# Designing a nanobody against ThiS

Target, sulfur carrier protein ThiS from Acididesulfobacter: MIIYVNDKEFNFNENLTLLQLVETLNLNVKSTAAAVNKEIIPKAKYSEFILKDKDRLDLVTIAPGG

Starting nanobody, numbered sequentially rather than by an antibody scheme: QVQLVESGGGLVQAGGSLRLSCAASGITFSTYNMAWYRQDPGKQRALVARISSYGIEMYDDSVKGRFTISRDNAKNTVHLQMNSLKPEDTAVYYCNAINPYKDEDYWGQGTQVTVSS

A model of the two together, with the target as the first chain:
Amino acid sequence: MIIYVNDKEFNFNENLTLLQLVETLNLNVKSTAAAVNKEIIPKAKYSEFILKDKDRLDLVTIAPGG
Amino acid sequence: QVQLVESGGGLVQAGGSLRLSCAASGITFSTYNMAWYRQDPGKQRALVARISSYGIEMYDDSVKGRFTISRDNAKNTVHLQMNSLKPEDTAVYYCNAINPYKDEDYWGQGTQVTVSS
Repeated sequence: MIIYVNDKEFNFNENLTLLQLVETLNLNVKSTAAAVNKEIIPKAKYSEFILKDKDRLDLVTIAPGG
Repeated sequence: QVQLVESGGGLVQAGGSLRLSCAASGITFSTYNMAWYRQDPGKQRALVARISSYGIEMYDDSVKGRFTISRDNAKNTVHLQMNSLKPEDTAVYYCNAINPYKDEDYWGQGTQVTVSS
């Protein structure tokens, strides 16, 4: 499965949810904001959001007060 | 005290195979993403393969189809099966452990892999 994250290509061995992708990339969900194909995904939906081959993700780190 | 100890490196002819092992202690292994990185002389460490706590595998394009990462949570080990080795695979290989919800990552001492033509 191929996923684009911030315009970088990543290959995974199987289908995955947005939660699984964020954690596999060593990111903390609490400090992450994600959009899939330009649609912002609420954190509560990460565990049920199934990514499709060649989905385009924008991930950003959210820093409190900064 | 956290320790990651790599083994299985060595000298091998091109086309050959090696199996690297990394034994982890001092962490709750099942909650960590485990990875292999390699470092060429004069370069930064580069990701070779990662296996998440969920068992999701990702590979650098240069090793896909030749290398397989695996983990055994009962033995607190991660392995890298390296097939069809090329001289370009010559590097020091490092075991890495990260939990995304903790501030510390851990590294092994490295094991040398040398592939002769």

Nothing here is measured; the structures and outcomes are all computed predictions.

## CDR3 and CDR2 along the target helix

Are the binder mutations Ile98→Val and Pro100→Gln together predicted to increase affinity?

Result: Yes, predicted affinity improves. In CDR3, Val98 rests against target Asn26 as isoleucine does. Gln100 adds hydrogen bonds to the backbone of target Glu23 and Leu27, which proline's side chain cannot form, and binder Tyr59 gains a backbone bond to target Asn11. These bonds plausibly explain the gain, though neither mutation is isolated. This variant becomes the running best.

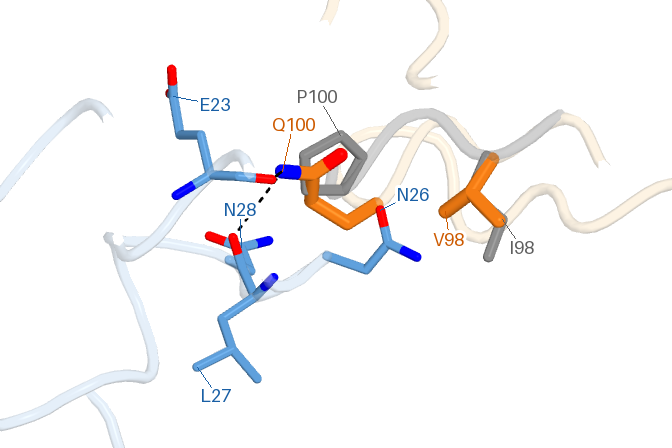
Pro100→Gln and Ile98→Val, with old side chains gray, new ones orange, and target Glu23, Asn26, Leu27 and Asn28 blue. Only one of the repeated predictions is pictured each time, with dashes for its possible hydrogen bonds; the text counts only contacts that most of the models share.

Does Arg50→Gln reduce the binder's predicted affinity for the target?

Result: Yes, modelled affinity falls. Glutamine keeps this CDR2 position's hydrogen bond to the target's Thr24 backbone but loses contact with target Asn26. Backbone pairing of binder Glu57 and Tyr59 with target Asn13 and Asn11 also disappears, suggesting that arginine's reach helps seat the loop. Arg50 stays.

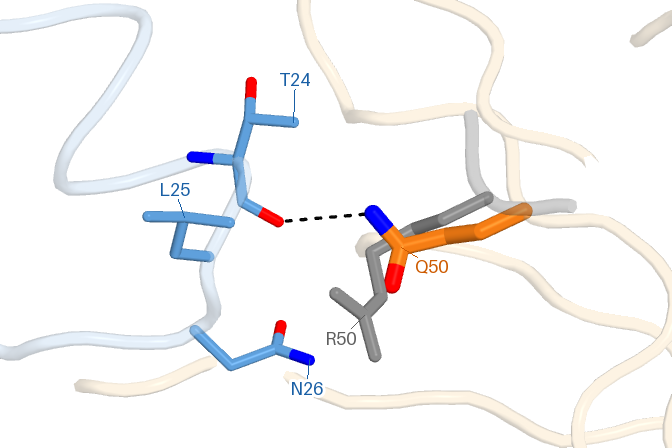
Arg50→Gln beside target Thr24, Leu25 and Asn26.

For the Tyr59→Ile and Tyr101→Asp variant, which way does predicted binding move?

Result: Downward; computed binding deteriorates. Ile59 preserves the backbone bond to target Asn11. Asp101 loses tyrosine's hydrogen bond to target Glu23 and its packing against Glu23 and Asn28, while binder Gln100 loses its bonds to the target backbone. A short, acidic side chain probably suits this glutamate's neighborhood poorly. Neither mutation is kept.

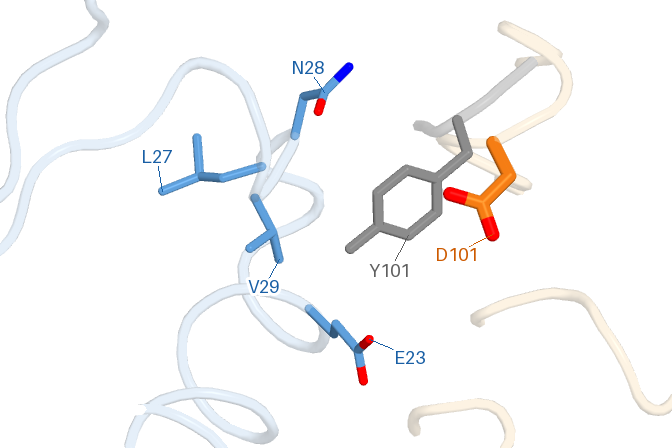
Tyr101→Asp with target Glu23, Leu27, Asn28 and Val29.

Is Ser53→Thr a predicted gain-of-affinity mutation?

Result: Yes, affinity is expected to improve. Neither residue makes a lasting target contact, so direct interactions do not explain the gain. Neighboring binder Ser52 gains a hydrogen bond to target Thr24, perhaps because branched threonine adjusts the shape of CDR2. Thr53 joins the running best.

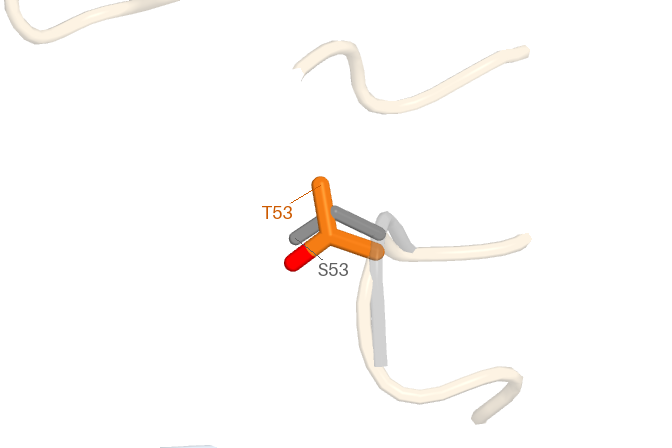
Ser53→Thr, with no target residue near enough to draw.

Do Arg50→Lys and Ser52→Asn reduce predicted affinity?

Result: Yes, computed affinity drops sharply. The new residues still form hydrogen bonds to target Thr24, but Lys50 leans on that threonine instead of target Asn26. Such modest changes hardly explain so large a loss, although lysine may be a poor substitute for arginine's broad, flat tip. The variant is dropped.

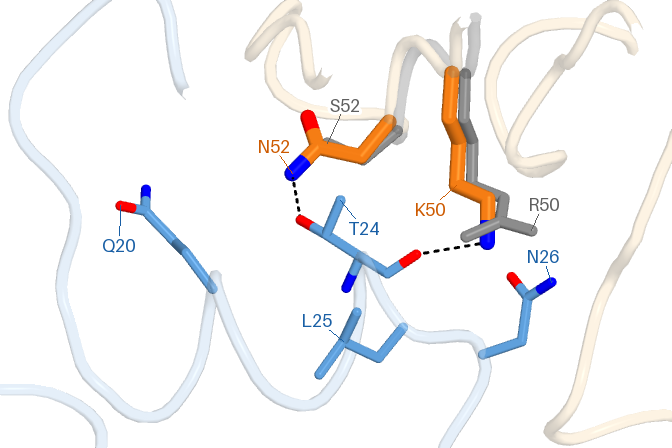
Arg50→Lys and Ser52→Asn near target Gln20, Thr24, Leu25 and Asn26.

In which direction do Gln100→Leu and Tyr101→Asp move predicted binding?

Result: Steeply downward in the prediction. Leu100 still touches target Asn26 and Leu27, but its nonpolar side chain cannot make glutamine's hydrogen bonds. Asp101 again finds no steady partner, and binder Ser52 and Tyr54 lose their bonds to target Thr24 and Glu23. Losing this polar network is the likely cost. The running best stands.

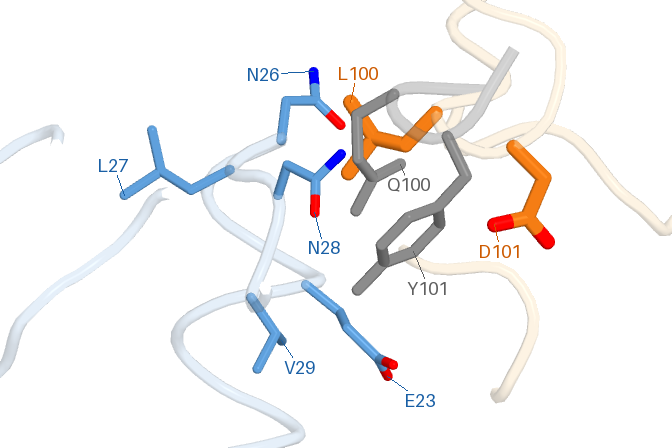
Gln100→Leu and Tyr101→Asp with target Glu23 and Asn26 through Val29.

Do Tyr54→Phe and Tyr101→Arg bring a predicted gain in affinity?

Result: No, they greatly reduce modelled affinity. Phe54 still lies against target Gln20 and Glu23 but lacks the hydroxyl that bonds to the glutamate. Arg101 forms a salt bridge with target Glu23, yet gives up tyrosine's contacts with target Asn28 and Val29, and binder Gln100 loses its hydrogen bonds. Pairing the charges apparently cannot compensate, and neither mutation is kept.

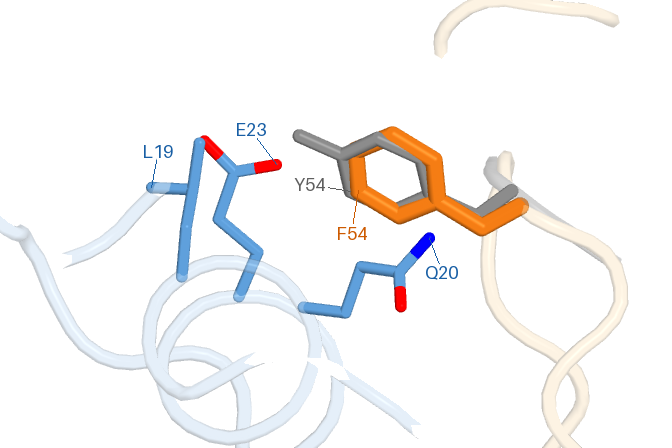
Tyr54→Phe beside target Leu19, Gln20 and Glu23.

## The target's aromatic strand and neighboring helix

Do Tyr54→Asp and Met58→Leu reduce the binder's predicted affinity?

Result: No, they raise computed affinity. Asp54 only grazes target Gln20 and gives up tyrosine's contacts with target Glu23. Leu58 keeps methionine's packing against target Phe10 and Phe12, but not Thr24 and Leu25. At target Thr24, binder Ile56 gains a contact and binder Ser52 loses its hydrogen bond.

With contacts mostly lost, the gain has no clear explanation. Leucine, being less flexible than methionine, may settle more readily against the rings, but neither mutation is tested alone. Both enter the running best.

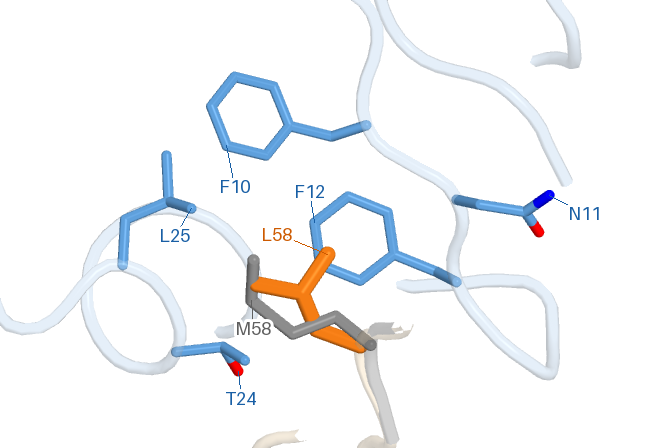
Met58→Leu with target Phe10, Phe12, Thr24 and Leu25.

For the Ile56→Leu and Tyr101→Arg variant, how does predicted binding change?

Result: Modelled binding deteriorates greatly. Leu56 keeps contact with target Phe12, Glu14, Leu16 and Thr24 but loses Gln20. Arg101 again pairs with target Glu23 and leaves Asn28, as binder Gln100 loses its hydrogen bonds. The recurrence casts suspicion on arginine without clearing leucine. Both are discarded.

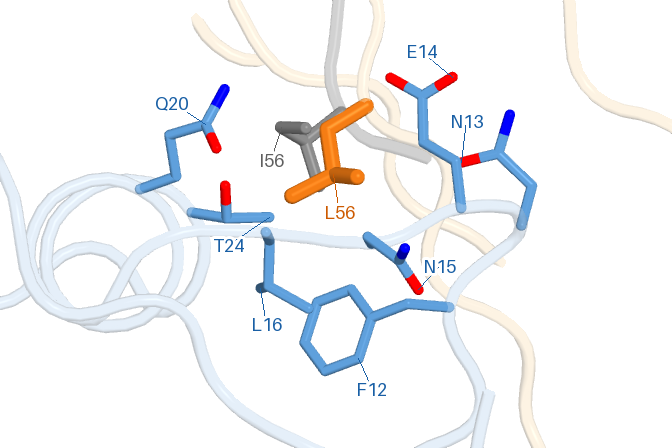
Ile56→Leu among target Phe12, Glu14, Leu16, Gln20 and Thr24.

Is Leu58→Ile with Tyr101→Phe a predicted gain-of-affinity combination?

Result: No, expected affinity is far lower. Ile58 retains contact with target Phe10 and Phe12 and adds Thr24. Phe101 merely brushes target Glu23, and binder Gln100's hydrogen bonds vanish. Tyrosine's hydroxyl may therefore position this part of CDR3, although Ile58 could share the blame. The running best is unchanged.

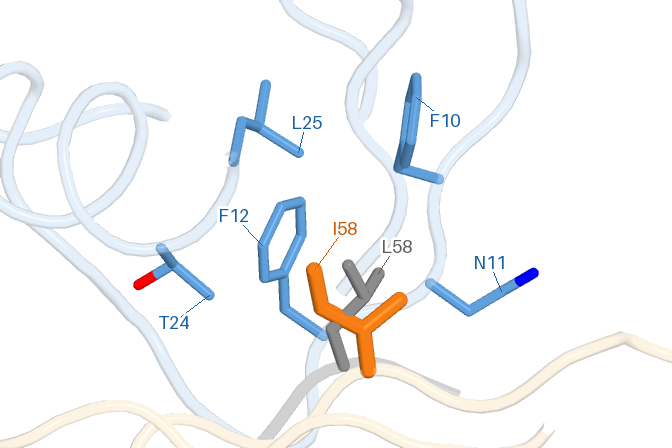
Leu58→Ile beside target Phe10, Phe12, Thr24 and Leu25.

Does Leu58→His reduce predicted affinity?

Result: Yes, predicted affinity falls steeply. The variant cannot be placed reliably on the target, so its contacts are unknown. Leucine sits against target Phe10 and Phe12, and a rigid, polar imidazole probably fits that greasy surface badly. Here the effect belongs to position 58 alone, and Leu58 stays.

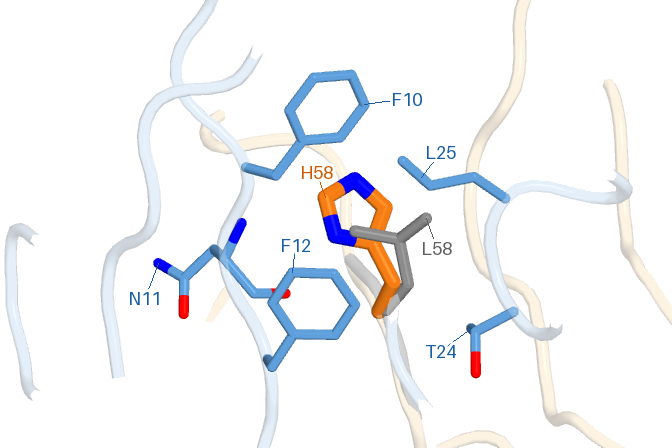
Leu58→His, laid onto the earlier design's pose, with target Phe10, Phe12, Thr24 and Leu25.

Which way do Leu58→Ile and Val98→Phe move predicted binding?

Result: Downward; computed binding is much weaker. Ile58 trades target Phe10 for Thr24, while Phe98 still meets target Asn26. The binder shifts, and its Glu57 and Tyr59 lose their backbone hydrogen bonds to target Asn13 and Asn11. Because the earlier Ile58 variant shows no such shift, the bulky ring may be responsible for it. The variant is set aside.

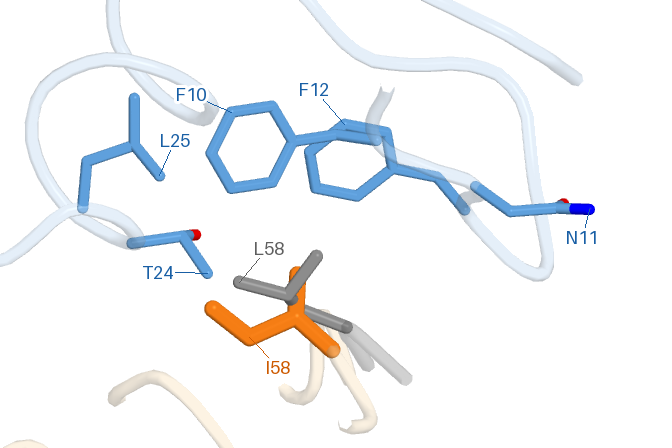
Leu58→Ile with target Phe10, Asn11, Phe12 and Thr24.

Are Arg50→Tyr and Leu58→Arg predicted to increase affinity?

Result: No, modelled affinity drops heavily. No dependable binding arrangement emerges, so new contacts offer no explanation. Arg58 would bring a charge to target Phe10 and Phe12, and Tyr50 may fail to reproduce arginine's hold on target Thr24 and Asn26. Neither is carried forward.

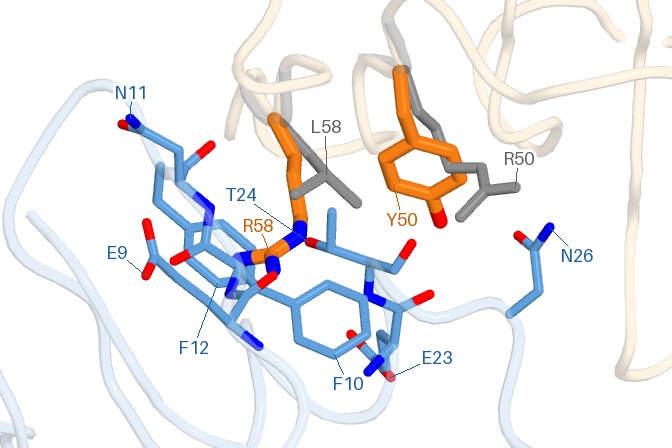
Leu58→Arg and Arg50→Tyr, overlaid on the earlier design's pose, near target Phe10, Phe12, Thr24 and Asn26.

Do Leu58→Val and Val98→Ile reduce predicted affinity?

Result: Yes, the predicted loss is large. Val58 still touches target Phe10 and Phe12, and Ile98 still touches target Asn26, but binder Arg50 loses its bond to the target's Thr24 backbone. The contacts explain little else; shorter valine may fill the space less snugly. Leu58 and Val98 remain.

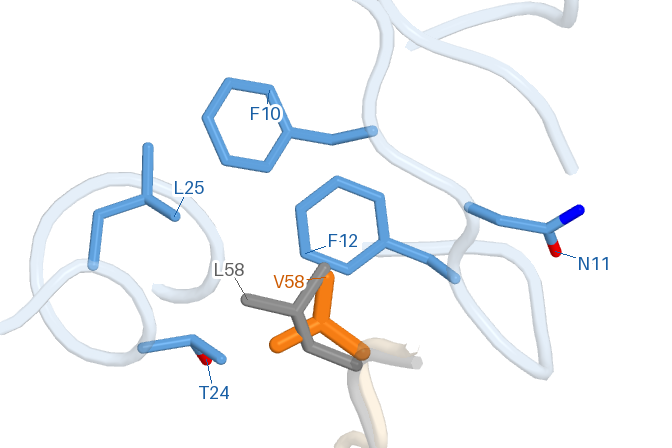
Leu58→Val beside target Phe10, Phe12, Thr24 and Leu25.

## The target helix and its flanking loops

For the Arg50→Tyr and Ile56→Val variant, what is the direction of any predicted change?

Result: Downward; binding is expected to deteriorate severely. As with the previous Tyr50 variant, the binder's placement is uncertain. A stiff ring may not replace arginine at target Thr24 and Asn26, while valine shortens a side chain that reaches from target Phe12 to the helix. Their effects cannot be separated, and both are dropped.

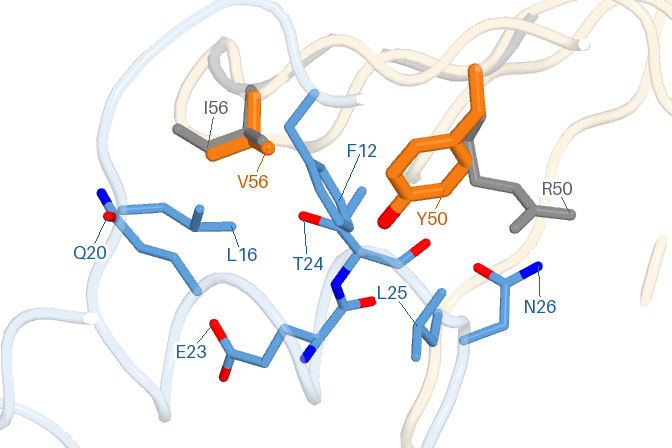
Ile56→Val and Arg50→Tyr, placed on the earlier design's pose, with target Phe12, Leu16, Gln20, Thr24 and Asn26.

Do Asp54→Tyr and Gln100→Leu give a predicted gain in affinity?

Result: No, computed affinity is much reduced. Tyr54 recovers its contacts with target Gln20 and Glu23. Leu100 lies against target Glu23, Asn26 and Leu27 and bonds to target Asn28 through its own backbone, but glutamine's hydrogen bonds are gone, as are those from binder Glu57 to target Asn13. The added contacts seemingly cannot replace them. The running best stands.

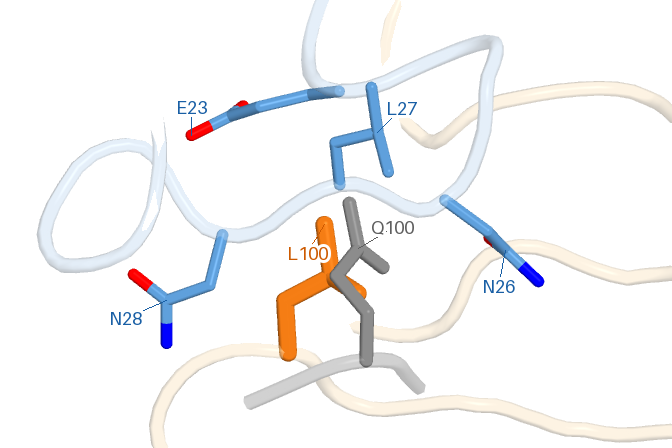
Gln100→Leu with target Glu23, Asn26, Leu27 and Asn28.

## The whole interface

The overall best design carries Ser53→Thr, Tyr54→Asp, Met58→Leu, Ile98→Val and Pro100→Gln. It is predicted to bind far better than the starting nanobody, through a confidently modelled interface.

Final sequence: QVQLVESGGGLVQAGGSLRLSCAASGITFSTYNMAWYRQDPGKQRALVARISTDGIELYDDSVKGRFTISRDNAKNTVHLQMNSLKPEDTAVYYCNAVNQYKDEDYWGQGTQVTVSS

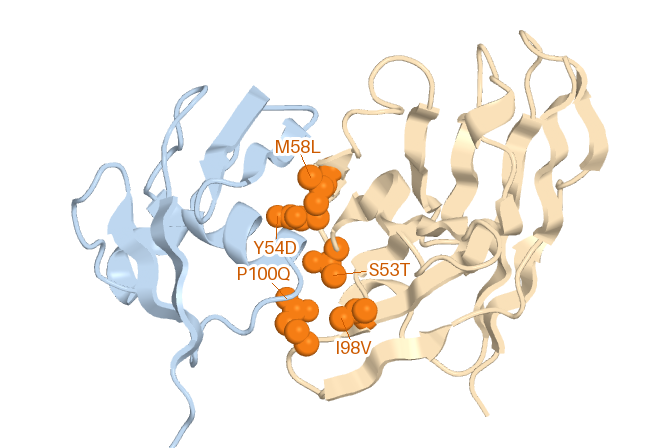
The final complex, with the target pale blue, the binder pale orange and side chains that differ from the start as orange spheres.

Along the target's strand, the predictions favor medium-sized hydrophobic side chains: binder Leu58 against target Phe10 and Phe12, and binder Ile56 between that strand and the helix. Binder Glu57 and Tyr59 add backbone pairing with target Asn13 and Asn11.

Around the helix end, they favor well-placed hydrogen bonds. Binder Arg50 bonds to target Thr24, binder Asn33 to target Glu23 and Asn26, and binder Gln100 to the backbone of target Glu23 and Leu27. Binder Tyr101 offers target Glu23 a ring and a hydroxyl, and every variant replacing it also loses the hydrogen bonds from binder position 100. Compact Val98 suits the binder's contact with target Asn26, and binder Thr53 appears to help indirectly.

The clearest things to avoid in the binder are histidine at 58 and glutamine at 50. Paired mutations also caution against charge or β-branching at 58, lysine or tyrosine at 50, bulk at 98, leucine at 100, and giving up Tyr101, even for a salt bridge.